Nanobody design against an FHA domain-containing protein from Planctomycetota

Target sequence: MIRITLLENDREVPREFPADVVTVGRSSENALEIKESSISRLHCEIAFVGGKAMLINHAKTNGTLVNGKLVGEAMLKAGDEILIGRVKLRFDGASEGAVPPAVGKGGAGGSGTRKKALHRRRRD

Starting nanobody, numbered sequentially along the chain: QVQLVESGGGLVQAGGSLRLSCAASGFTSRGSLLYWYRQAPGKEREWVAAIFLLLGLKEYADSVKGRFTISRDNAKNTVYLQMNSLKPEDTAVYYCYVIQDGEYWGQGTQVTVSA

Folding the sequences together gives this model.
């Protein structure tokens, strides 16, 4: 369970992701889709593994700031602020029991295969 | 086009060792987190280990801490999983996984540990 709050116009929109890994970006393929022109289609990745939360920047132009510092990779703590383009997020924490990333039958051909959708998977 | 190819699986007796390799190509990002997952018959996949490809920081699942070591060879763009003191419960298909411009899985390599 990865918990992220979108901070927008003095509103807080908390989101929860029962996943080890959350992708964030403008594309509908991301687990956290944010329709904002100042962020990349795939902007960053947030992972909770080994009891640690980690952020990887994937943006090529605007970058990712954690607590005001531009990062390529960073460890996250609860309360950390993440700035991607004009969008501010807060990392609220993570806990164990997340669902691993899905493996598609057609995507297992002996090489890496891009999945069509990066939306976070939810159990129904 | 990202490609991941696992190798090094096989049959080994309990207490033995194997080294898995994940050969990676087609990366477009400078940084990435490379993950090892495994899936035993009739079970869900579980996370095993991860390495920051740029910083070299490493994390392990509790069930493998002290027995497994993740490492990389930057010259060959290959990540390794050294598995020591293997137990029958380590029997699984092992996959490497990364995110670049999308999510990518390798095809997997079978590890079988006999009692």
């Amino acid at each position: 369970m990865i918990r992220i709050t979108l901070l927008e116009n003095d509103r807080e929109v908390p989101r929860e992701f029962p996943a080890d890994v959350v992708t964030v970006g403008r594309s509908s393929e991301n687990a956290l889709e944010i329709k904002e022109s100042s962020i990349s289609r795939l902007h960053c990745e947030i992972a909770f593994v080994g009891g640690k939360a980690m952020l990887i920047n994937h943006a090529k132009t605007n970058g990712t700031l954690v607590n005001g510092k531009l990062v390529g990779e960073a460890m996250l703590k609860a309360g950390d602020e993440i700035l991607i383009g004009r969008v501010k997020l807060r990392f609220d924490g993570a806990s164990e029991g997340a669902v691993p990333p899905a493996v598609g039958k057609g995507g297992a051909g002996g090489s890496g295969t891009r999945k069509k959708a990066l939306h976070r998977r939810r159990r129904d | 086009q990202v490609q991941l190819v696992e190798s090094g699986g096989g049959l080994v007796q309990a207490g033995g060792s194997l080294r898995l390799s994940c050969a990676a190509s087609g990366f477009t990002s400078r940084g990435s987190l490379l993950y090892w997952y495994r899936q035993a018959p009739g079970k869900e996949r579980e996370w095993v280990a991860a390495i920051f490809l740029l910083l070299g920081l490493k994390e392990y699942a509790d069930s493998v801490k002290g027995r497994f070591t993740i490492s990389r060879d930057n010259a060959k763009n290959t990540v390794y999983l050294q598995m020591n003191s293997l137990k029958p419960e380590d029997t699984a298909v092992y996959y490497c996984y990364v995110i670049q411009d999308g999510e990518y899985w390798g095809q997997g390599t079978q590890v079988t540990v006999s009692a």

All structures and binding effects here are predicted rather than measured, and they could be mistaken.

1. The first candidate makes Ile99Val and Glu103Gln in CDR3. Ile99 rests against target Thr23, Leu42 and Glu45, and Glu103 against target Lys115. Upon these substitutions, the complex is predicted to form more readily, and the candidate becomes the incumbent. Val99 keeps the old partners and adds target His58, while Gln103 hydrogen-bonds to target Thr23 and the Glu29 backbone. A neutral amide may suit this acidic neighbourhood better than a carboxylate, although either substitution could be responsible.

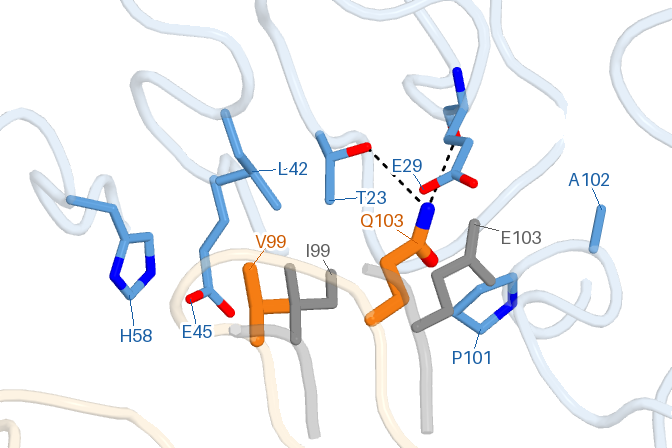
Ile99Val and Glu103Gln near target Thr23, Glu29, Leu42, Glu45 and His58, with old side chains gray, new ones orange and target residues blue. Here and below, any dashes link polar atoms that lie close in one sampled model; the text goes by what most predictions agree on, which may be fewer bonds.

2. Gly31Ser in CDR1 comes with Gln100Arg in CDR3. Gly31 grazes target Ile56 and Glu73, and Gln100 grazes target Leu42 and His58. Against the incumbent, the computed result is equivalent, so neither is kept. Ser31 also brushes target Asn57 and Gly72, but both new residues remain peripheral, which probably explains the indifference.

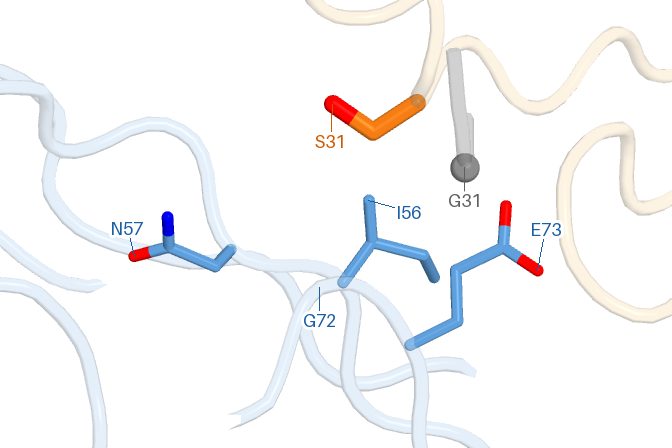
Gly31Ser beside target Ile56, Asn57, Gly72 and Glu73.

3. Next come Tyr35Thr in CDR1 and Leu57Ile in CDR2. Tyr35 covers target Val21, Ala47 and Val49 and hydrogen-bonds to target Glu45, while Leu57 skims target Lys52 and Met54. The variant is predicted to bind far less avidly than the incumbent and is dropped. Thr35 makes no lasting contact, and Ile57 still skims Met54. Threonine is probably too short to replace the ring and its distant hydroxyl.

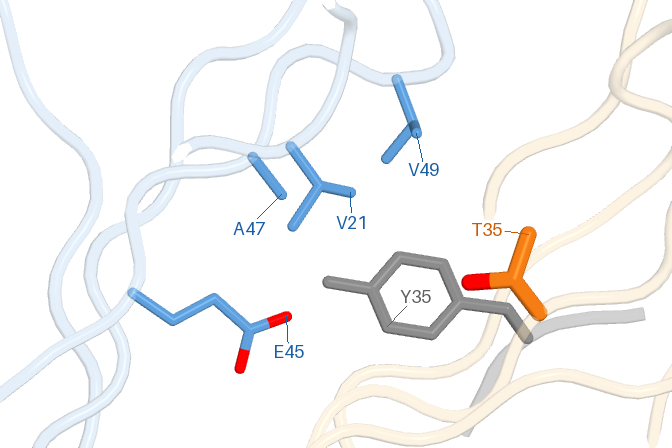
Tyr35Thr with target Val21, Glu45, Ala47 and Val49.

4. This candidate pairs Leu55Pro in CDR2 with Tyr104His in CDR3. Leu55 leans on target Glu73, and Tyr104 has no regular partner. The pair is likely a wash, and the incumbent stays. Neither new residue engages the target consistently, suggesting that Leu55's contact contributes little here.

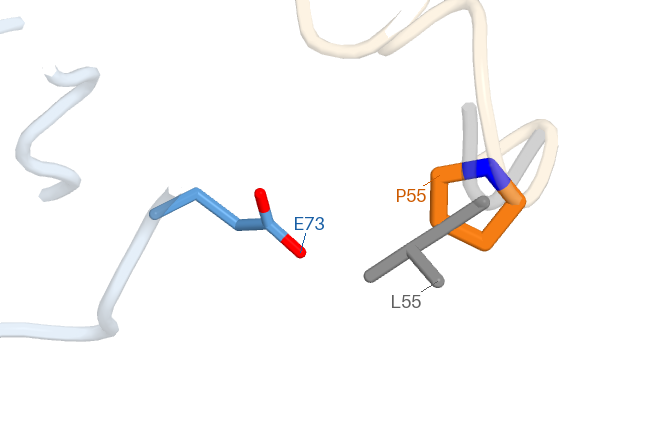
Leu55Pro beside target Glu73.

5. Leu33Phe, Ala50Leu and Tyr97Asp alter all three CDRs. Leu33 meets target Ile56, Ala50 lightly touches target Val49, and Tyr97 lies against target Val21 and Pro101. With these substitutions, the complex is predicted to form far less readily, and they are discarded. No reliable binding arrangement emerges. Crowding at binder positions 33 and 50, or a charge replacing a ring beside nonpolar residues, could each be the cause.

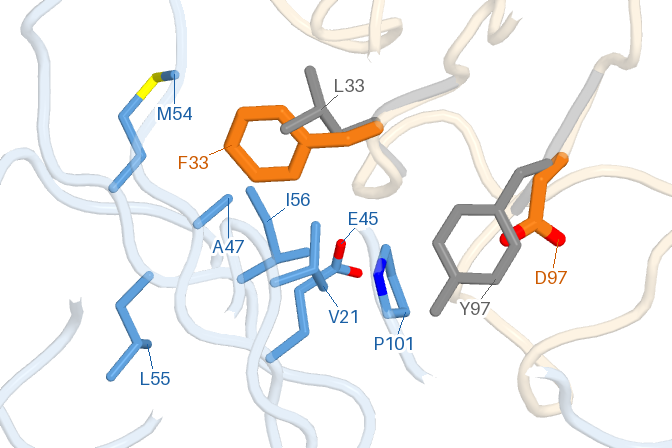
Leu33Phe and Tyr97Asp, overlaid on the incumbent's pose, near target Val21, Ile56 and Pro101.

6. Val99Ser, Gln100Thr and Asp101Val rewrite a stretch of CDR3. Val99 nestles among target Thr23, Leu42, Glu45 and His58; Gln100 brushes Leu42 and His58, and Asp101 only Leu42. The prediction is far worse than for the incumbent, which stands. The nanobody cannot be placed with confidence. Losing valine's nonpolar bulk is a plausible cause, but is not tested alone.

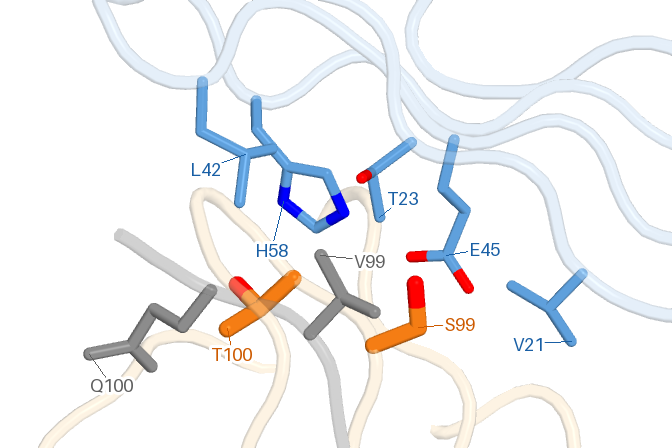
Val99Ser and Gln100Thr, overlaid on the incumbent's pose, near target Thr23, Leu42, Glu45 and His58.

7. The substitutions are Ser29Ile in CDR1, Leu53Met in CDR2 and Gln100Tyr in CDR3. Ser29 and Leu53 have no persistent partners, and Gln100 only grazes target Leu42 and His58. This variant is expected to bind more avidly and becomes the incumbent. Ile29 stays clear of the target, Met53 brushes target Glu73, and Tyr100 forms a backbone hydrogen bond to target His58. The nanobody also resettles, bringing its Phe52 onto target Val49 and its Leu54 onto target Gly72. The gain may reflect this overall fit more than any one side chain.

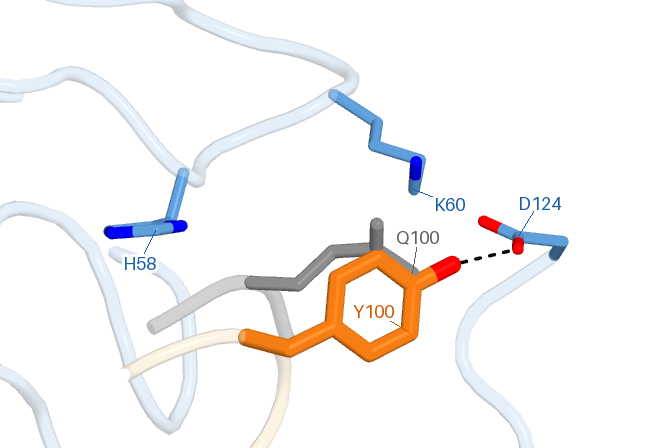
Gln100Tyr with target His58, Lys60 and Asp124.

8. Val99Thr, Tyr100Leu and Asp101Ile return to CDR3. Val99 sits among target Thr23, Leu42, Glu45 and His58, Tyr100 bonds to His58, and Asp101 skims target Leu42 and Arg123. The trio is likely a large setback and is not kept. Thr99 gains a hydrogen bond to Glu45 but releases Leu42 and His58, Leu100 loses the backbone bond, and Ile101 meets target Arg41. The new contacts apparently cannot repay those surrendered.

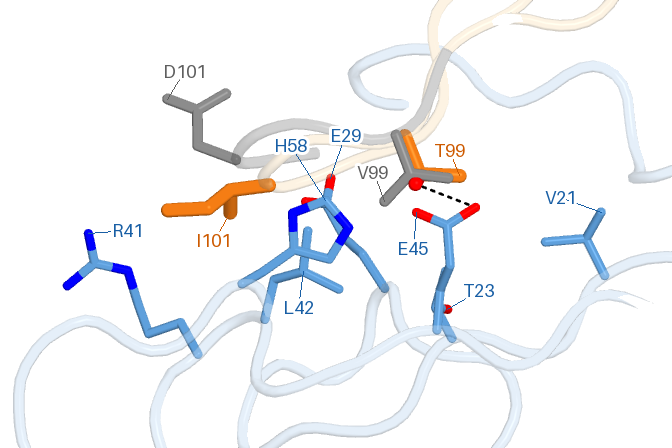
Val99Thr and Asp101Ile near target Thr23, Arg41, Leu42, Glu45 and His58.

9. Met53Leu restores the original CDR2 residue, alongside Asp101Phe in CDR3. Met53 only grazes target Glu73, and Asp101 target Leu42 and Arg123. After these substitutions, the modelled complex forms far less readily, so the incumbent remains. Leu53 grazes Glu73 as before, and Phe101 rests on target Lys60. These contacts do not explain the drop, though aspartate's charge may suit the nearby basic residues.

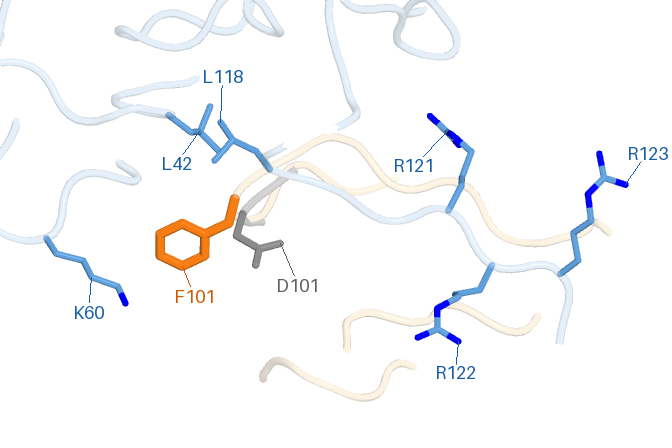
Asp101Phe near target Leu42, Lys60 and Arg123.

10. Val99Thr now accompanies Tyr100Trp. Binder Val99 contacts target Thr23, Leu42, Glu45 and His58, and Tyr100's backbone bonds to His58. The computed outcome is far worse than the incumbent's, and both are dropped. Thr99 hydrogen-bonds to Glu45 and His58 but leaves Thr23 and Leu42, while Trp100 makes only glancing contacts. Threonine matches valine in shape, so its polarity may be the problem, but both Thr99 candidates also lose Tyr100.

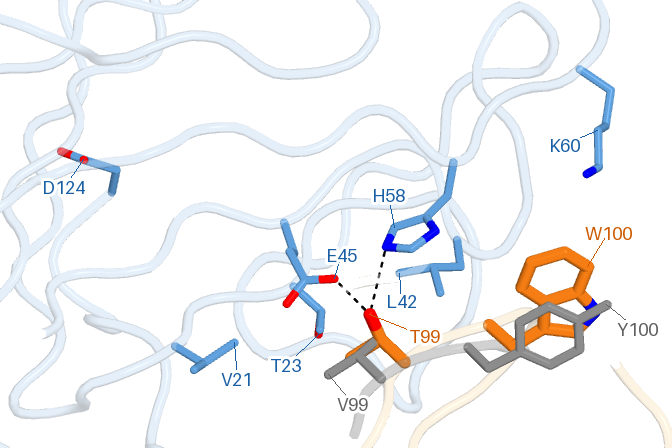
Val99Thr and Tyr100Trp near target Thr23, Leu42, Glu45, His58 and Lys60.

11. Leu54Met in CDR2 joins Tyr100Asn and Gln103Leu in CDR3. Leu54 lies on target Gly72 and Glu73, bonding to Glu73 through its backbone; Tyr100 bonds to target His58, and Gln103 touches target Thr23. The variant is expected to bind far less avidly and is set aside. Met54 preserves Leu54's contacts, but Asn100 and Leu103 merely brush the target. The nanobody moves, and its Tyr97 leaves target Val21. A loosened CDR3 seems the likelier cause.

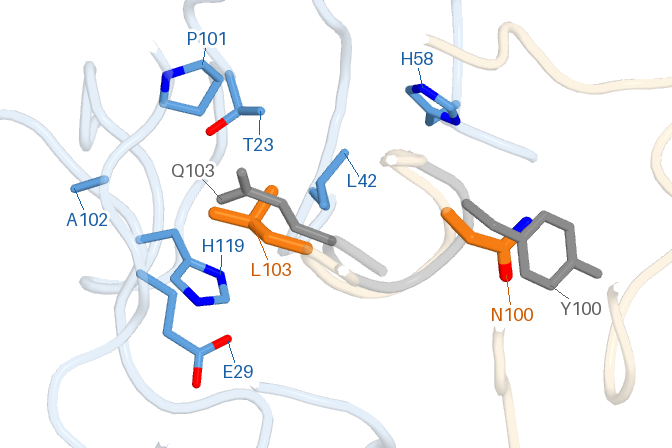
Tyr100Asn and Gln103Leu near target Thr23, Glu29, Leu42 and His58.

12. Leu33Ala and Leu34Met are neighbours in CDR1. Leu33 meets target Ile56, while Leu34 has no lasting target contact. The pair is likely a large improvement and becomes the incumbent. Ala33 still reaches Ile56, Met34 remains outside the interface, and the nanobody resettles with its Leu55 against target Ala74. A smaller residue at 33 may permit a closer fit, consistent with the poor prediction for the Phe33 candidate. Met34 could also help by adjusting the nanobody's core.

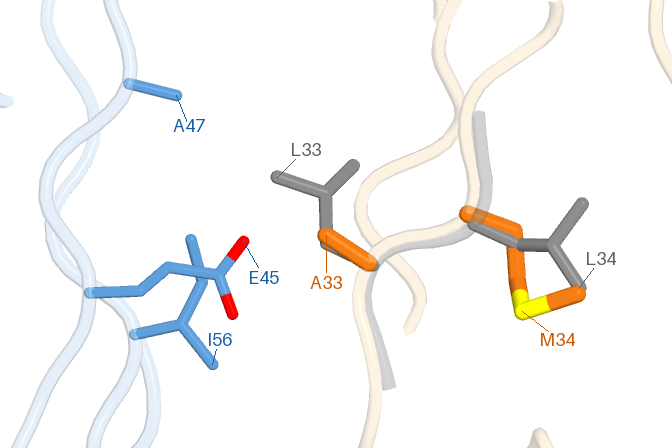
Leu33Ala and Leu34Met with target Glu45, Ala47 and Ile56.

13. Leu54Glu and Leu57Phe both fall in CDR2. Leu54 contacts target Gly72 and Glu73, and Leu57 rests on target Met54. Upon these substitutions, the complex is predicted to form about as readily, and the incumbent stays. Glu54 keeps the backbone bond to Glu73 and adds a bond to that residue's main chain, while Phe57 extends to target Met75. Acid beside acid may be tolerated because this contact relies on backbone atoms.

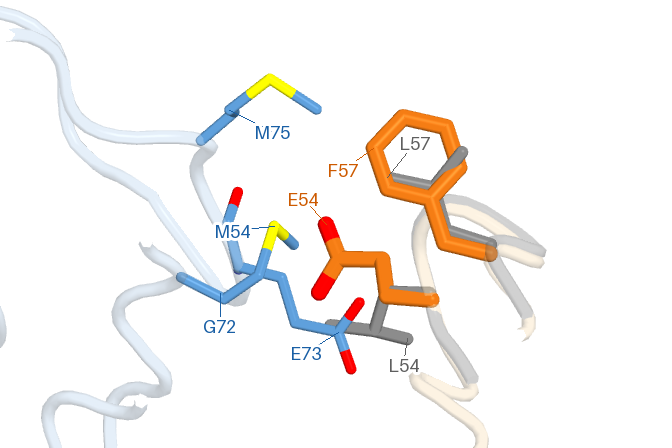
Leu54Glu and Leu57Phe near target Met54, Gly72, Glu73 and Met75.

14. Phe52Leu and Leu54Lys in CDR2 come with Asp101Ser in CDR3. Phe52 spans target Val49, Met54 and Ile56, Leu54 contacts target Gly72 and Glu73, and Asp101 skims target Leu42. The prediction is far worse, leaving the incumbent in place. Leu52 touches Met54 and Glu73 but loses Val49 and Ile56. Lys54 keeps Glu73 but loses Gly72, and Ser101 still skims Leu42. Leucine probably covers the hydrophobic patch less well than a ring, though the other substitutions may contribute.

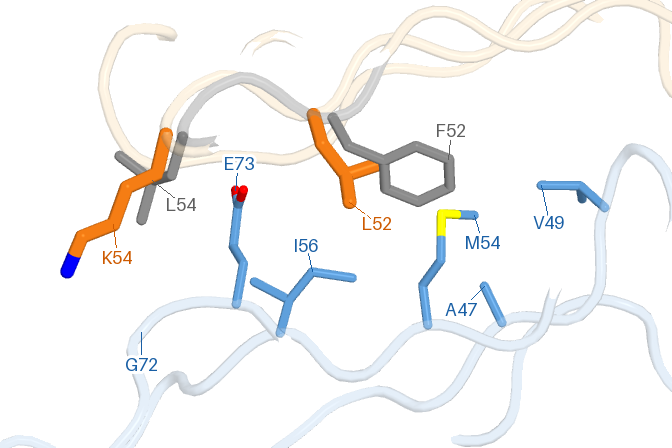
Phe52Leu and Leu54Lys near target Val49, Met54, Ile56, Gly72 and Glu73.

15. Tyr35Ile and Phe52Gly replace aromatics in CDR1 and CDR2. Tyr35 covers target Val21 and Ala47 and bonds to target Glu45, while Phe52 covers target Val49, Met54 and Ile56. The variant is predicted to bind far less avidly and is discarded. No dependable docking is found, plausibly because too little remains to cover the target's nonpolar strands.

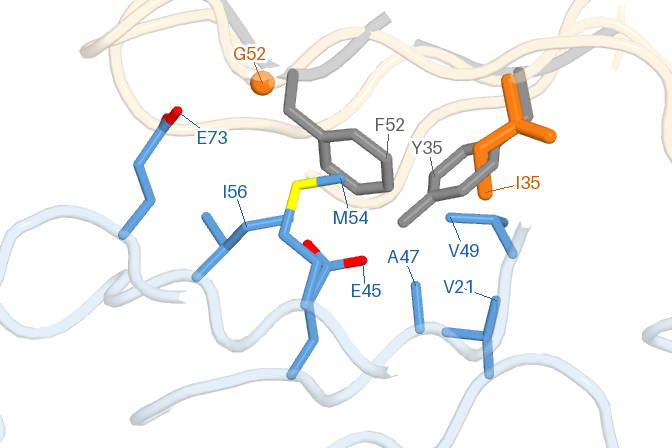
Tyr35Ile and Phe52Gly near target Val21, Glu45, Ala47, Val49, Met54 and Ile56.

16. Leu54Tyr in CDR2 is paired with Tyr97Glu in CDR3. Leu54 contacts target Gly72 and Glu73, and Tyr97 target Val21 and Pro101. The pair is likely a large setback, so the incumbent stands. Tyr54 retains Leu54's contacts, but Glu97 only grazes Val21. The nanobody repositions, and its framework Tyr37 loses target Asp20 and Pro101. As with Asp97, an acid seems a poor replacement for the ring.

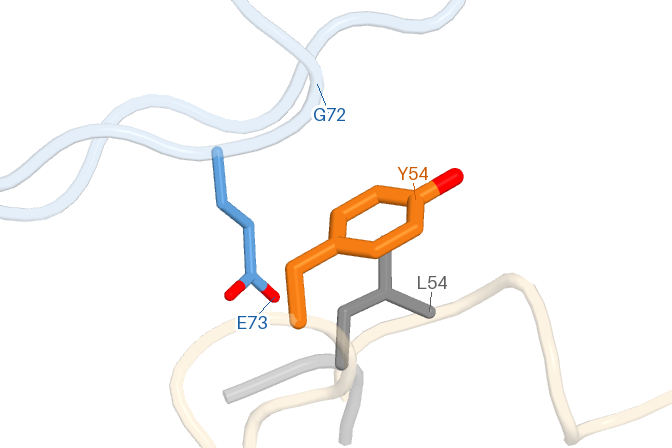
Leu54Tyr beside target Gly72 and Glu73.

17. Tyr35Phe in CDR1 accompanies Val99Leu and Tyr104Val in CDR3. Tyr35 covers target Val21 and Ala47 and bonds to target Glu45; Val99 meets target Thr23, Leu42, Glu45 and His58; Tyr104 has no steady partner. With these substitutions, the modelled complex forms far less readily, and they are not kept. Phe35 touches target Ala47 and Val49 but cannot hydrogen-bond to Glu45. Leu99 keeps valine's partners, and Val104 stays uninvolved. The nanobody shifts, separating its Tyr37 from target Asp20 and its Tyr97 from target Val21 and Pro101. The missing hydroxyl or leucine's bulk could be responsible.

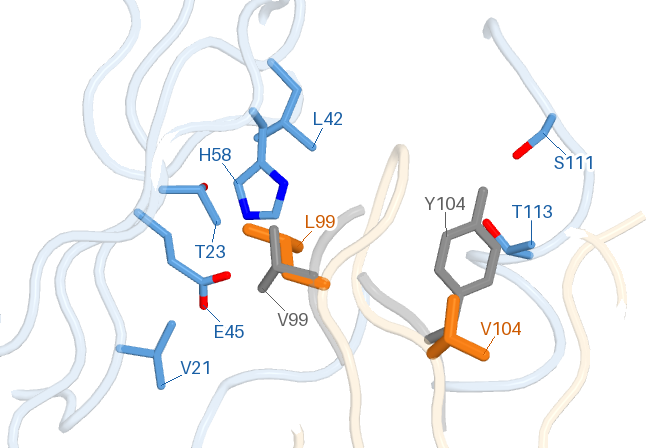
Val99Leu and Tyr104Val with target Thr23, Leu42, Glu45 and His58.

The best design is candidate 12, which carries Ser29Ile, Leu33Ala, Leu34Met, Leu53Met, Ile99Val, Gln100Tyr and Glu103Gln. Its interface is modelled with confidence, and it is predicted to bind far better than the starting nanobody.

Final sequence: QVQLVESGGGLVQAGGSLRLSCAASGFTIRGSAMYWYRQAPGKEREWVAAIFMLLGLKEYADSVKGRFTISRDNAKNTVYLQMNSLKPEDTAVYYCYVVYDGQYWGQGTQVTVSA

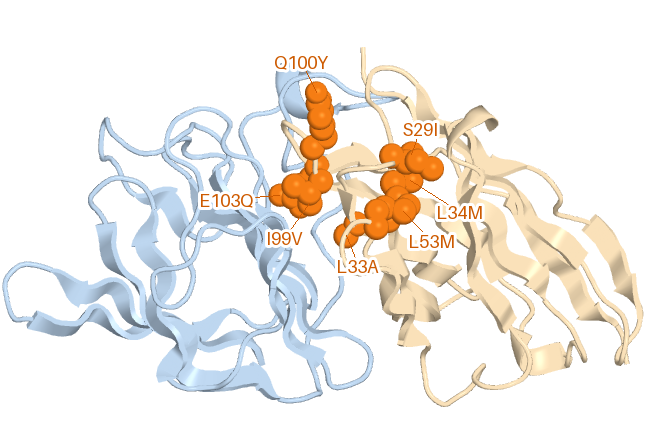
The final complex, with the target pale blue, the binder pale orange and side chains that differ from the start as orange spheres.

The predictions favor a binder that covers the target's nonpolar strands with aromatic rings: Tyr35 over target Val21 and Ala47, with its hydroxyl on Glu45; Phe52 over target Val49, Met54 and Ile56; and Tyr97 against target Val21 and Pro101. Around these, framework Tyr37 bonds to target Asp20, framework Trp47 covers target Val49 and Gly50, Glu59 forms a salt bridge with target Lys52, and the CDR2 backbone bonds to target Glu73.

They also favor a small residue at binder position 33, a compact nonpolar valine at 99 and a neutral glutamine at 103. Tyr100 and Asp101 appear worth keeping, although neither is a firm contact in the final model. The predictions argue against shrinking the rings at 35 and 52, placing an acid at 97 or making 99 polar. Because substitutions always come in groups, each preference is an inference.